Designing a minibinder against tRNA(adenine(34)) deaminase

The surface this binder covers on tRNA(adenine(34)) deaminase is built from two stretches of the enzyme: a helix and its following loop near the start of the chain, and a later helix with loops on either side. It mixes hydrophobic side chains with exposed backbone and a few polar and acidic groups.

Target sequence: MNQWMERAVELALQNIAQGGQPFGAVLVKGEEIIGEGVNELHLRPDSTGHAELLALRRAQEKLGSIDLRGTVMYASGAPCPMCFGAMAMAGVDKAYYANSLADAMAVGLSRSSEVYADLQKINEERVFRMIHMPVEDIAKSPMHVWHSKT

Starting binder, 93 residues: GDDDDDPEENEAFARFLRELLAKGDLLAVIRFAMALNKAARGGDVDLDAYLFGDDDDDDDSDSPAARRRRQRRARRLMRVSRRVIAEWLEARQ

Predicted structure:
Amino acid sequence: MNQWMERAVELALQNIAQGGQPFGAVLVKGEEIIGEGVNELHLRPDSTGHAELLALRRAQEKLGSIDLRGTVMYASGAPCPMCFGAMAMAGVDKAYYANSLADAMAVGLSRSSEVYADLQKINEERVFRMIHMPVEDIAKSPMHVWHSKT
Amino acid sequence: GDDDDDPEENEAFARFLRELLAKGDLLAVIRFAMALNKAARGGDVDLDAYLFGDDDDDDDSDSPAARRRRQRRARRLMRVSRRVIAEWLEARQ
Repeated sequence: MNQWMERAVELALQNIAQGGQPFGAVLVKGEEIIGEGVNELHLRPDSTGHAELLALRRAQEKLGSIDLRGTVMYASGAPCPMCFGAMAMAGVDKAYYANSLADAMAVGLSRSSEVYADLQKINEERVFRMIHMPVEDIAKSPMHVWHSKT
Repeated sequence: GDDDDDPEENEAFARFLRELLAKGDLLAVIRFAMALNKAARGGDVDLDAYLFGDDDDDDDSDSPAARRRRQRRARRLMRVSRRVIAEWLEARQ
């Protein structure tokens, strides 16, 4: 493991010692950690309190920008689909992970694998479907209103 | 009171974790913590098979009483894990 993954793993161990789930992550730009996170689901009712997402949000706050191009994520466990989406949308260049999805499945943690598999299906076959319900009055469509102002 | 306290198991598990930490096998420690956390929340994890490879446990895996015993055991072993890891982290400073 390189020094960045060593820090992510250390954060996971610290979180275990403090009563949390064993997940840690660091976001790196150049030779600097610009965001750190641990799983905080034990601290507040926030289903998005994953290590990677919190590291990402803290980095954006530190930089004063939502643009994370040129950064690399190091996570103690394979990112879930939520964190994958957040990193991709922010422009994170790549993510390294130590414990794989297979490692998580071996101890009965299959939720990330199930969601990734569901996303591979066409919408009609998914367990979780997103259903289109268009706005009938286009004058009330937020996207139409926003576009007409710009 | 009687929360499935098992000092011999606690000490054996603590010794096992210390050996993993001393070898630097931190990912194994994390995976055991993941398994214990799942079992403590009522997950269907056979801790004896996973942790020790020995199926001497005569508990019926389907009974509610057996499930509660496994959950209490998982919570107890999680407390052991937290203590051992905290001590290891302190020693490294």

At the outset, binder helix 2 lies across target L13, I16, P22 and the region from A98 to L109. Helix 3 reaches target V107, and helix 4 follows the target from E10 to G19. Every structure and binding effect here is computed, not measured.

Each step mutates the incumbent, the best design so far, and is judged against it. Mutations are always in the binder, and target residues are marked as such.

Step 1. Would V29I/Y50I bind the target more weakly than the incumbent, or more strongly? Prediction: much more weakly, most likely. I29 sits more firmly against target L13, but I50 loses the tyrosine's contact with target V107, and binder R31 loses its hydrogen bond to target N99. Isoleucine may be too short to bridge the gap from helix 3. The starting design stays.

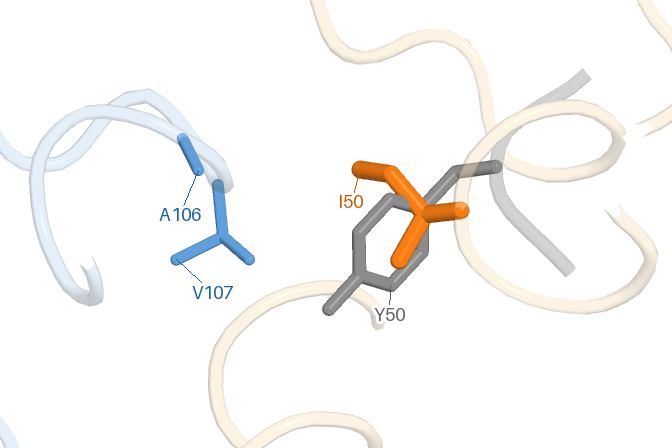
Y50I beside target A106 and V107, with the old side chain gray, the new one orange and target residues blue. The close-ups each come from a single predicted structure, whose polar contacts are dashed; the text follows the consensus of the predictions, so the two can differ.

Step 2. What does L27V/R41Q/G43A mean for binding? Prediction: reduced binding. L27 rests against target A98, whereas the shorter valine only grazes that area. Position 41 gives up faint contacts with target Q21 and L109, and loop position 43 stays uninvolved. Binder I30 picks up target V9, apparently too little to compensate.

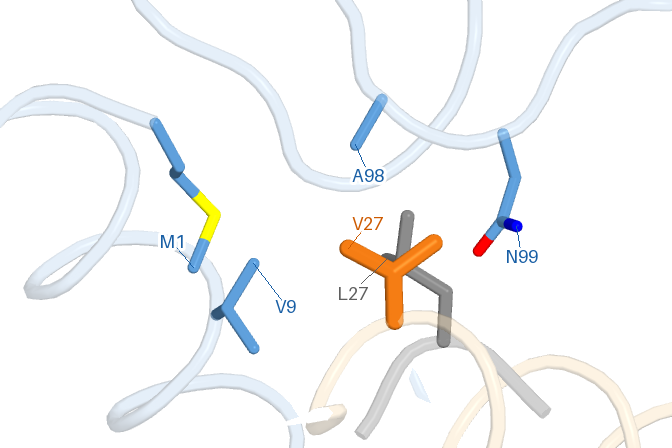
L27V with target M1, V9, A98 and N99.

Step 3. What's the likely effect of I30A/A33E/Y50H? Prediction: likely a large loss in binding. The variant cannot be placed reliably on the target, so only the old contacts offer clues: I30 against target L13 and P22, A33 against target I16, and Y50 against target V107. Removing hydrophobic bulk while pushing a charge toward a greasy patch is a plausible cause.

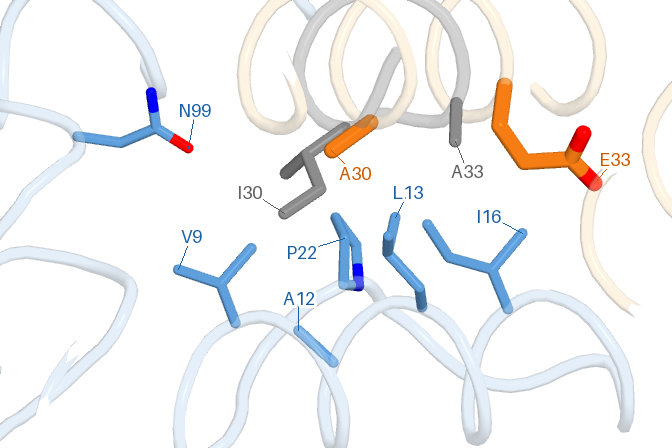
I30A and A33E with target residues including L13, I16 and P22.

Step 4. For binding, is A35S/R41Q an upgrade or a downgrade? Prediction: a downgrade. The more polar serine loosens alanine's contact with target V107, and binder Y50 slips off that valine too. Q41 again loses the arginine's light contacts. Target V107 may prefer nonpolar neighbors, though either mutation could be responsible.

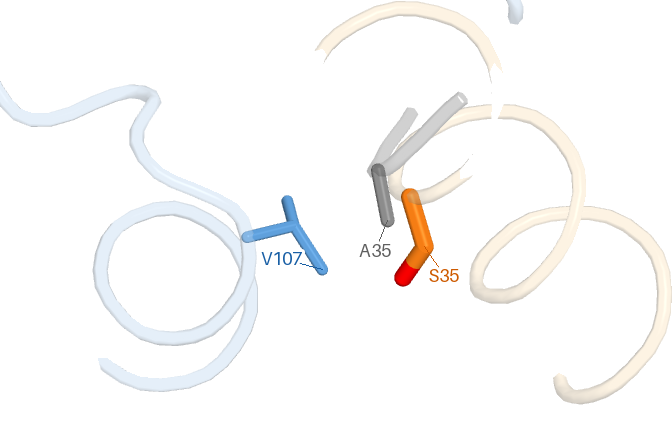
A35S beside target V107.

Step 5. Would Y50L/A86E weaken or strengthen binding? Prediction: weaken it, most likely. E86 settles against target A17, but L50 lets go of target V107. Binder R31 trades its hydrogen bond to target N99 for a salt bridge with target D103, while binder K38 loses its bond to target G108 and leans on target V107. As in step 1, an aliphatic side chain seems a poor substitute for the ring at 50.

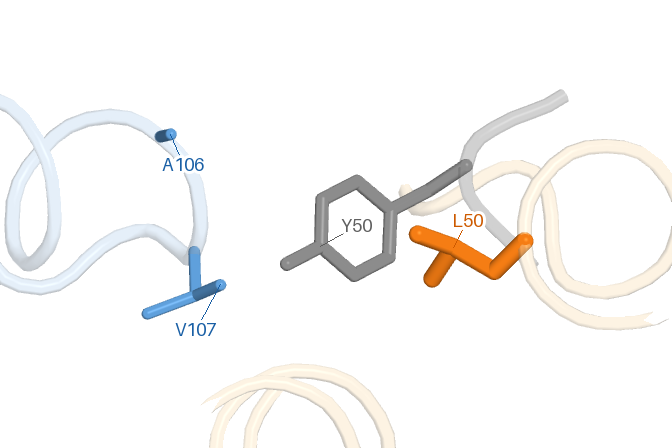
Y50L with target A106 and V107.

Step 6. What is the binding consequence of K38N/A86V/R92K? Prediction: essentially unaltered binding. The hydrogen bond from position 38 moves from the backbone of target G108 to that of V107, and V86 makes fuller contact with target A17. K92 keeps the salt bridge to target E10, suggesting that either positive side chain can serve. The starting design remains the incumbent.

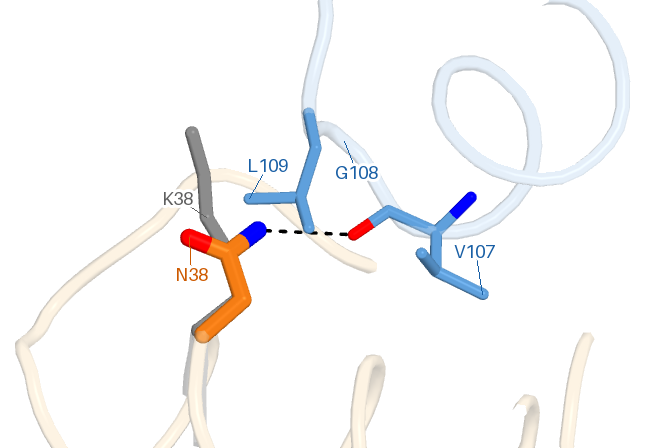
K38N with target V107, G108 and L109.

Step 7. What should we expect from R82E/A86S/R92Y? Prediction: likely a large loss in binding. No dependable bound arrangement emerges. Previously, R82 lay against target A17 and G19, A86 brushed target A17, and R92 paired with target E10. Reversing one charge and removing another may unseat helix 4, since tyrosine cannot form that salt bridge.

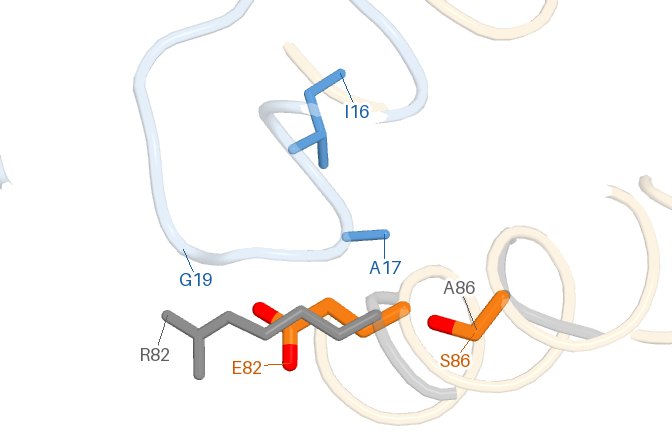
R82E and A86S with target I16, A17 and G19.

Step 8. Is R41E/A86N a binding upgrade or a downgrade? Prediction: neither; a sideways move. Before and after, position 41 only skims target Q21 and position 86 only skims target A17. Even a charge reversal appears tolerable at this edge of the interface. Neither mutation is kept.

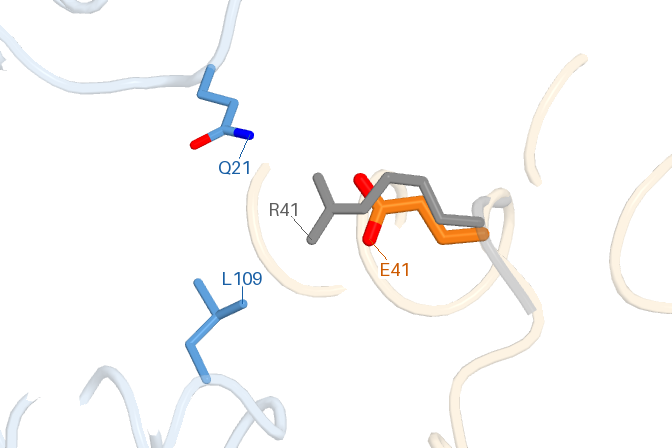
R41E with target Q21 and L109.

Step 9. Would A35S/L89G/R92L bind more weakly or more strongly? Prediction: far more weakly, most likely. The binder's position becomes uncertain. The original residues touch target V107, Q14 and E10, respectively. Glycine removes a packing side chain and tends to destabilize helices, while leucine cannot pair with a charge, so several costs may add up.

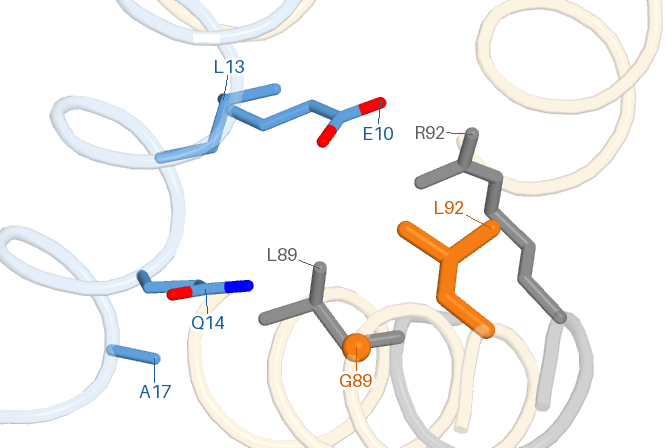
L89G and R92L with target E10, L13, Q14 and A17.

Step 10. What does N37F/K38G do to binding? Prediction: enhanced binding. On helix 2, F37 lies against target Q21, which the asparagine hardly reached. G38 gives up the hydrogen bond to target G108, while binder I30 gains target V9 and binder V45 gains target V107. A larger hydrophobic residue beside a smaller neighbor may improve the fit, though their contributions cannot be separated. Both mutations enter the new incumbent.

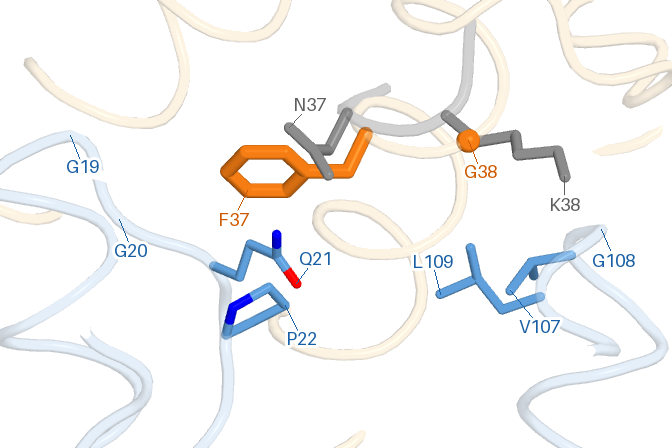
N37F and K38G with target G19 to P22 and V107 to L109.

Step 11. What's the likely effect of F16R/R67K? Prediction: likely no real change in binding. Position 16 on helix 1 and position 67 on helix 4 make no lasting contact with the target in either form, which probably explains the indifference. The incumbent stands.

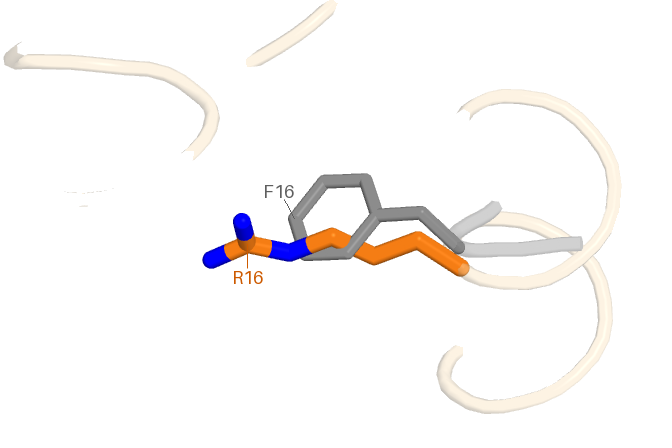
F16R, with no target residue near enough to draw.

Step 12. For binding, is A28E/I30V/F37M an upgrade or a downgrade? Prediction: an upgrade. Where phenylalanine met target Q21, flexible methionine also reaches target P22, F23 and L109. The smaller V30 keeps target L13 but releases target V9 and A12, and position 28 remains out of contact. Binder R82 gains hydrogen bonds to the backbone of target I16 and G20, although binder L26 and M34 lose target V9 and V107, respectively. The binder may now sit better against the target's loop. All three mutations are carried forward.

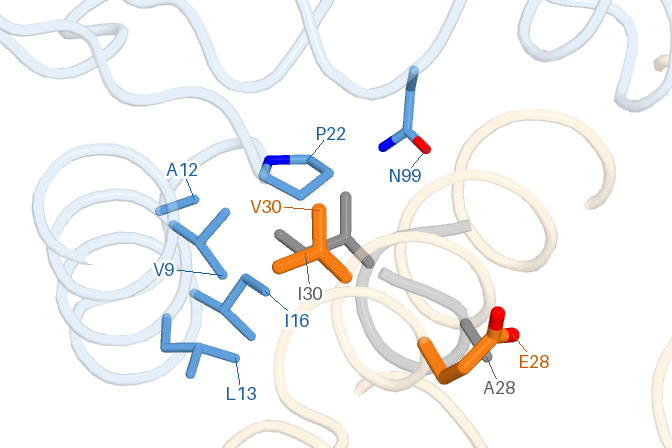
I30V and A28E with target residues including V9, A12 and L13.

Step 13. Would R15A/R67K bind more weakly or more strongly than this incumbent? Prediction: probably neither; roughly equal. As in step 11, these positions on helices 1 and 4 do not engage the target before or after mutation. Neither change is kept.

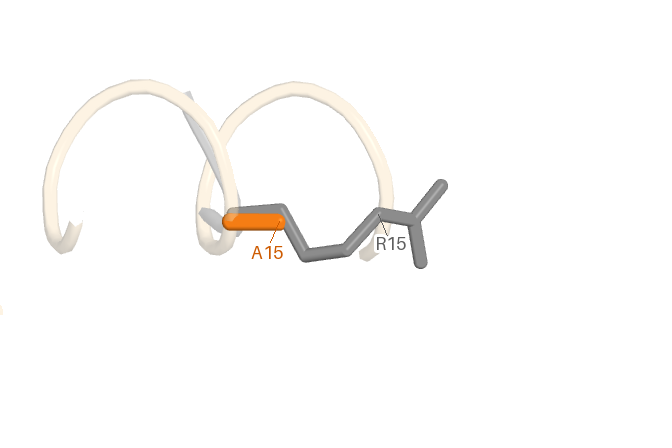
R15A, with no target residue close enough to show.

Step 14. What does L27V/D48N/M78L mean for binding? Prediction: reduced binding. V27 retains target A98 and adds target V9, while positions 48 and 78 stay off the interface. Nearby, binder A33, M34 and M37 lose target P22, L109 and F23, respectively. That loosening of helix 2 may outweigh new contacts from M34 to target V107 and R82 to target A17.

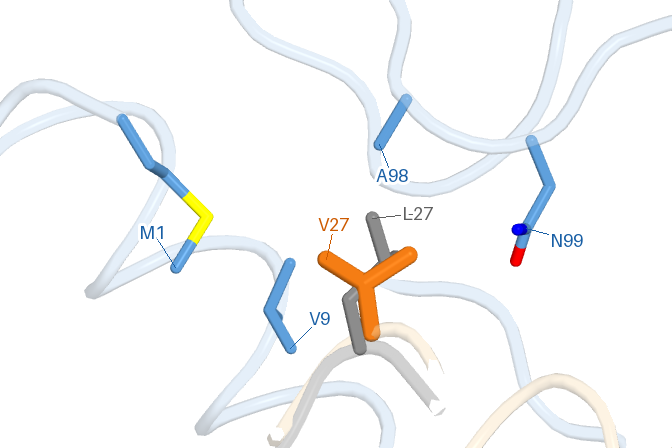
L27V beside target M1, V9, A98 and N99.

Step 15. What's the likely effect of K23E/L27V/G43V? Prediction: likely a loss in binding. V27 keeps target A98 and adds target M1, V43 settles onto target V107 and G108, and position 23 remains uninvolved. Binder A33 and M34 again lose target P22 and L109, and binder A35 loses target V107. Every variant carrying L27V has fallen behind, which casts suspicion on valine there without isolating it.

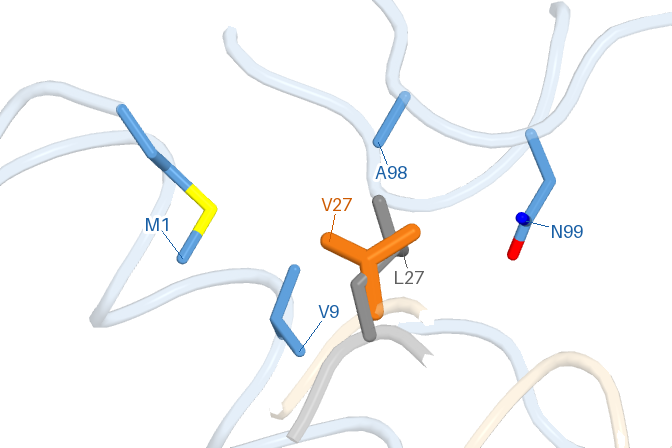
L27V and the surrounding target M1, V9, A98 and N99.

Step 16. Is V45M/Y50I/I85T a binding upgrade or a downgrade? Prediction: a large downgrade. Position 45 holds on to target V107, but I50 again fails to. Smaller, polar T85 only brushes target L13 and I16, which isoleucine covered, and binder R82 loses its backbone hydrogen bonds. Thinning the hydrophobic contact on both target helices is a likely explanation.

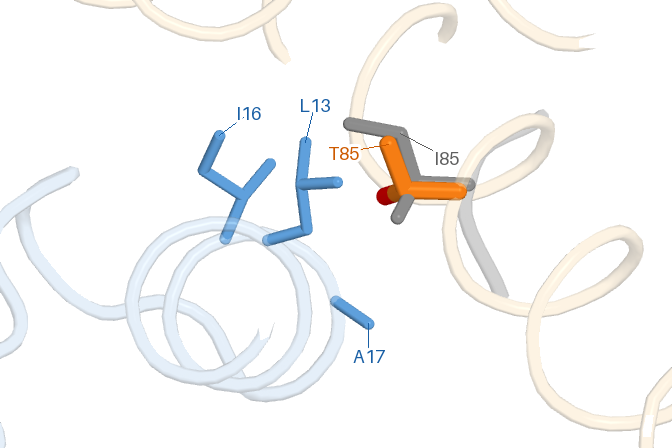
I85T with target L13, I16 and A17.

Step 17. Would R41I/Y50W/W88M weaken or strengthen binding? Prediction: weaken it, most likely. W50 preserves an aromatic contact with target V107, and position 41 stays marginal. M88, however, loses the tryptophan's hold on target L13, and binder R82 shifts toward target A17, shedding its backbone hydrogen bonds. The contacts suggest the trouble lies on helix 4.

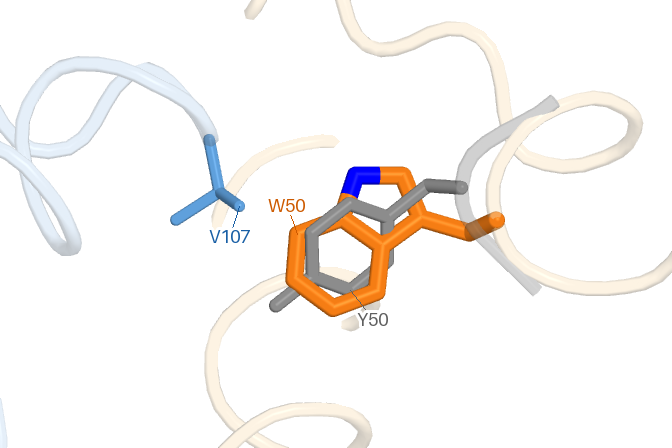
Y50W beside target V107.

Step 18. What is the binding consequence of V30I/M37N/G38Y? Prediction: greatly reduced binding. I30 adds target P22, and Y38 lies against target V107 and G108. But N37 loses all of methionine's contacts, with target Q21, P22, F23 and L109, and binder R82 loses its backbone hydrogen bonds. Positions 30 and 37 are simply back to their starting residues, so the bulky tyrosine may share the blame.

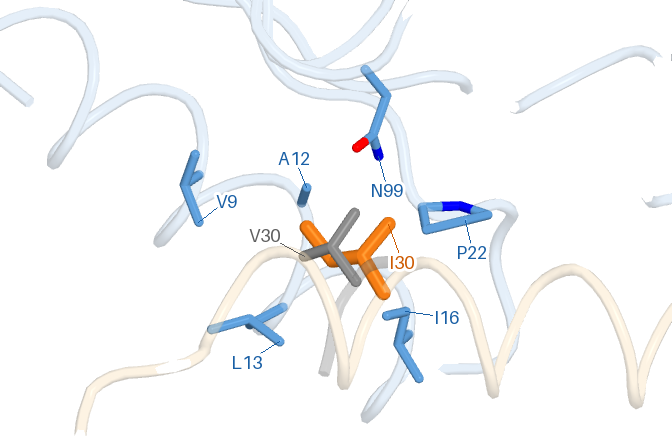
V30I with target residues including V9, L13 and P22.

The best design overall is the one from step 12. It carries A28E/I30V/N37M/K38G relative to the start and is predicted to bind better, with a confidently modelled interface.

Final sequence: GDDDDDPEENEAFARFLRELLAKGDLLEVVRFAMALMGAARGGDVDLDAYLFGDDDDDDDSDSPAARRRRQRRARRLMRVSRRVIAEWLEARQ

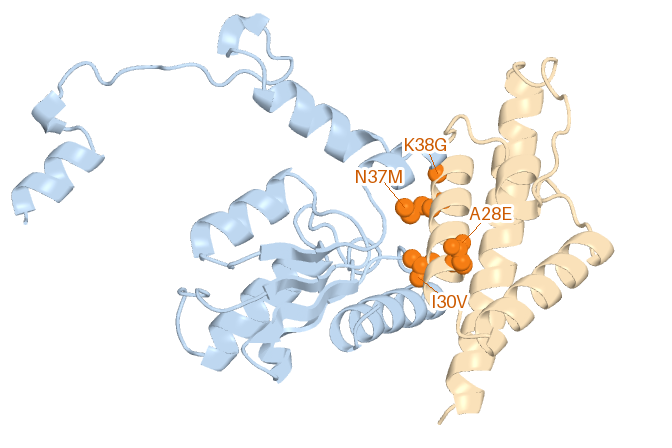
The final complex, with the target pale blue, the binder pale orange and side chains that differ from the start as orange spheres.

So what does this target want? The predictions favor hydrophobic cover for target L13 and I16, supplied by binder L26, V29, V30, a small A33, I85 and W88. They favor flexible, nonpolar M37 alongside M34 around target P22 and L109, with glycine at 38 in the best combination. Target V107 appears best served by A35, V45 and an aromatic ring at 50, and target A98 by leucine at 27.

Around that core, the favored polar contacts are binder R31 to target N99 and D103, R82 to the backbone of target I16 and G20, and a positive residue at 92 facing target E10. Because mutations came in groups, the cautions are tentative: the predictions disfavor valine at 27, aliphatic residues at 50, polar residues at 33, 35, 37 or 85, trimming 88 or 89, and removing the positive charge at 82 or 92.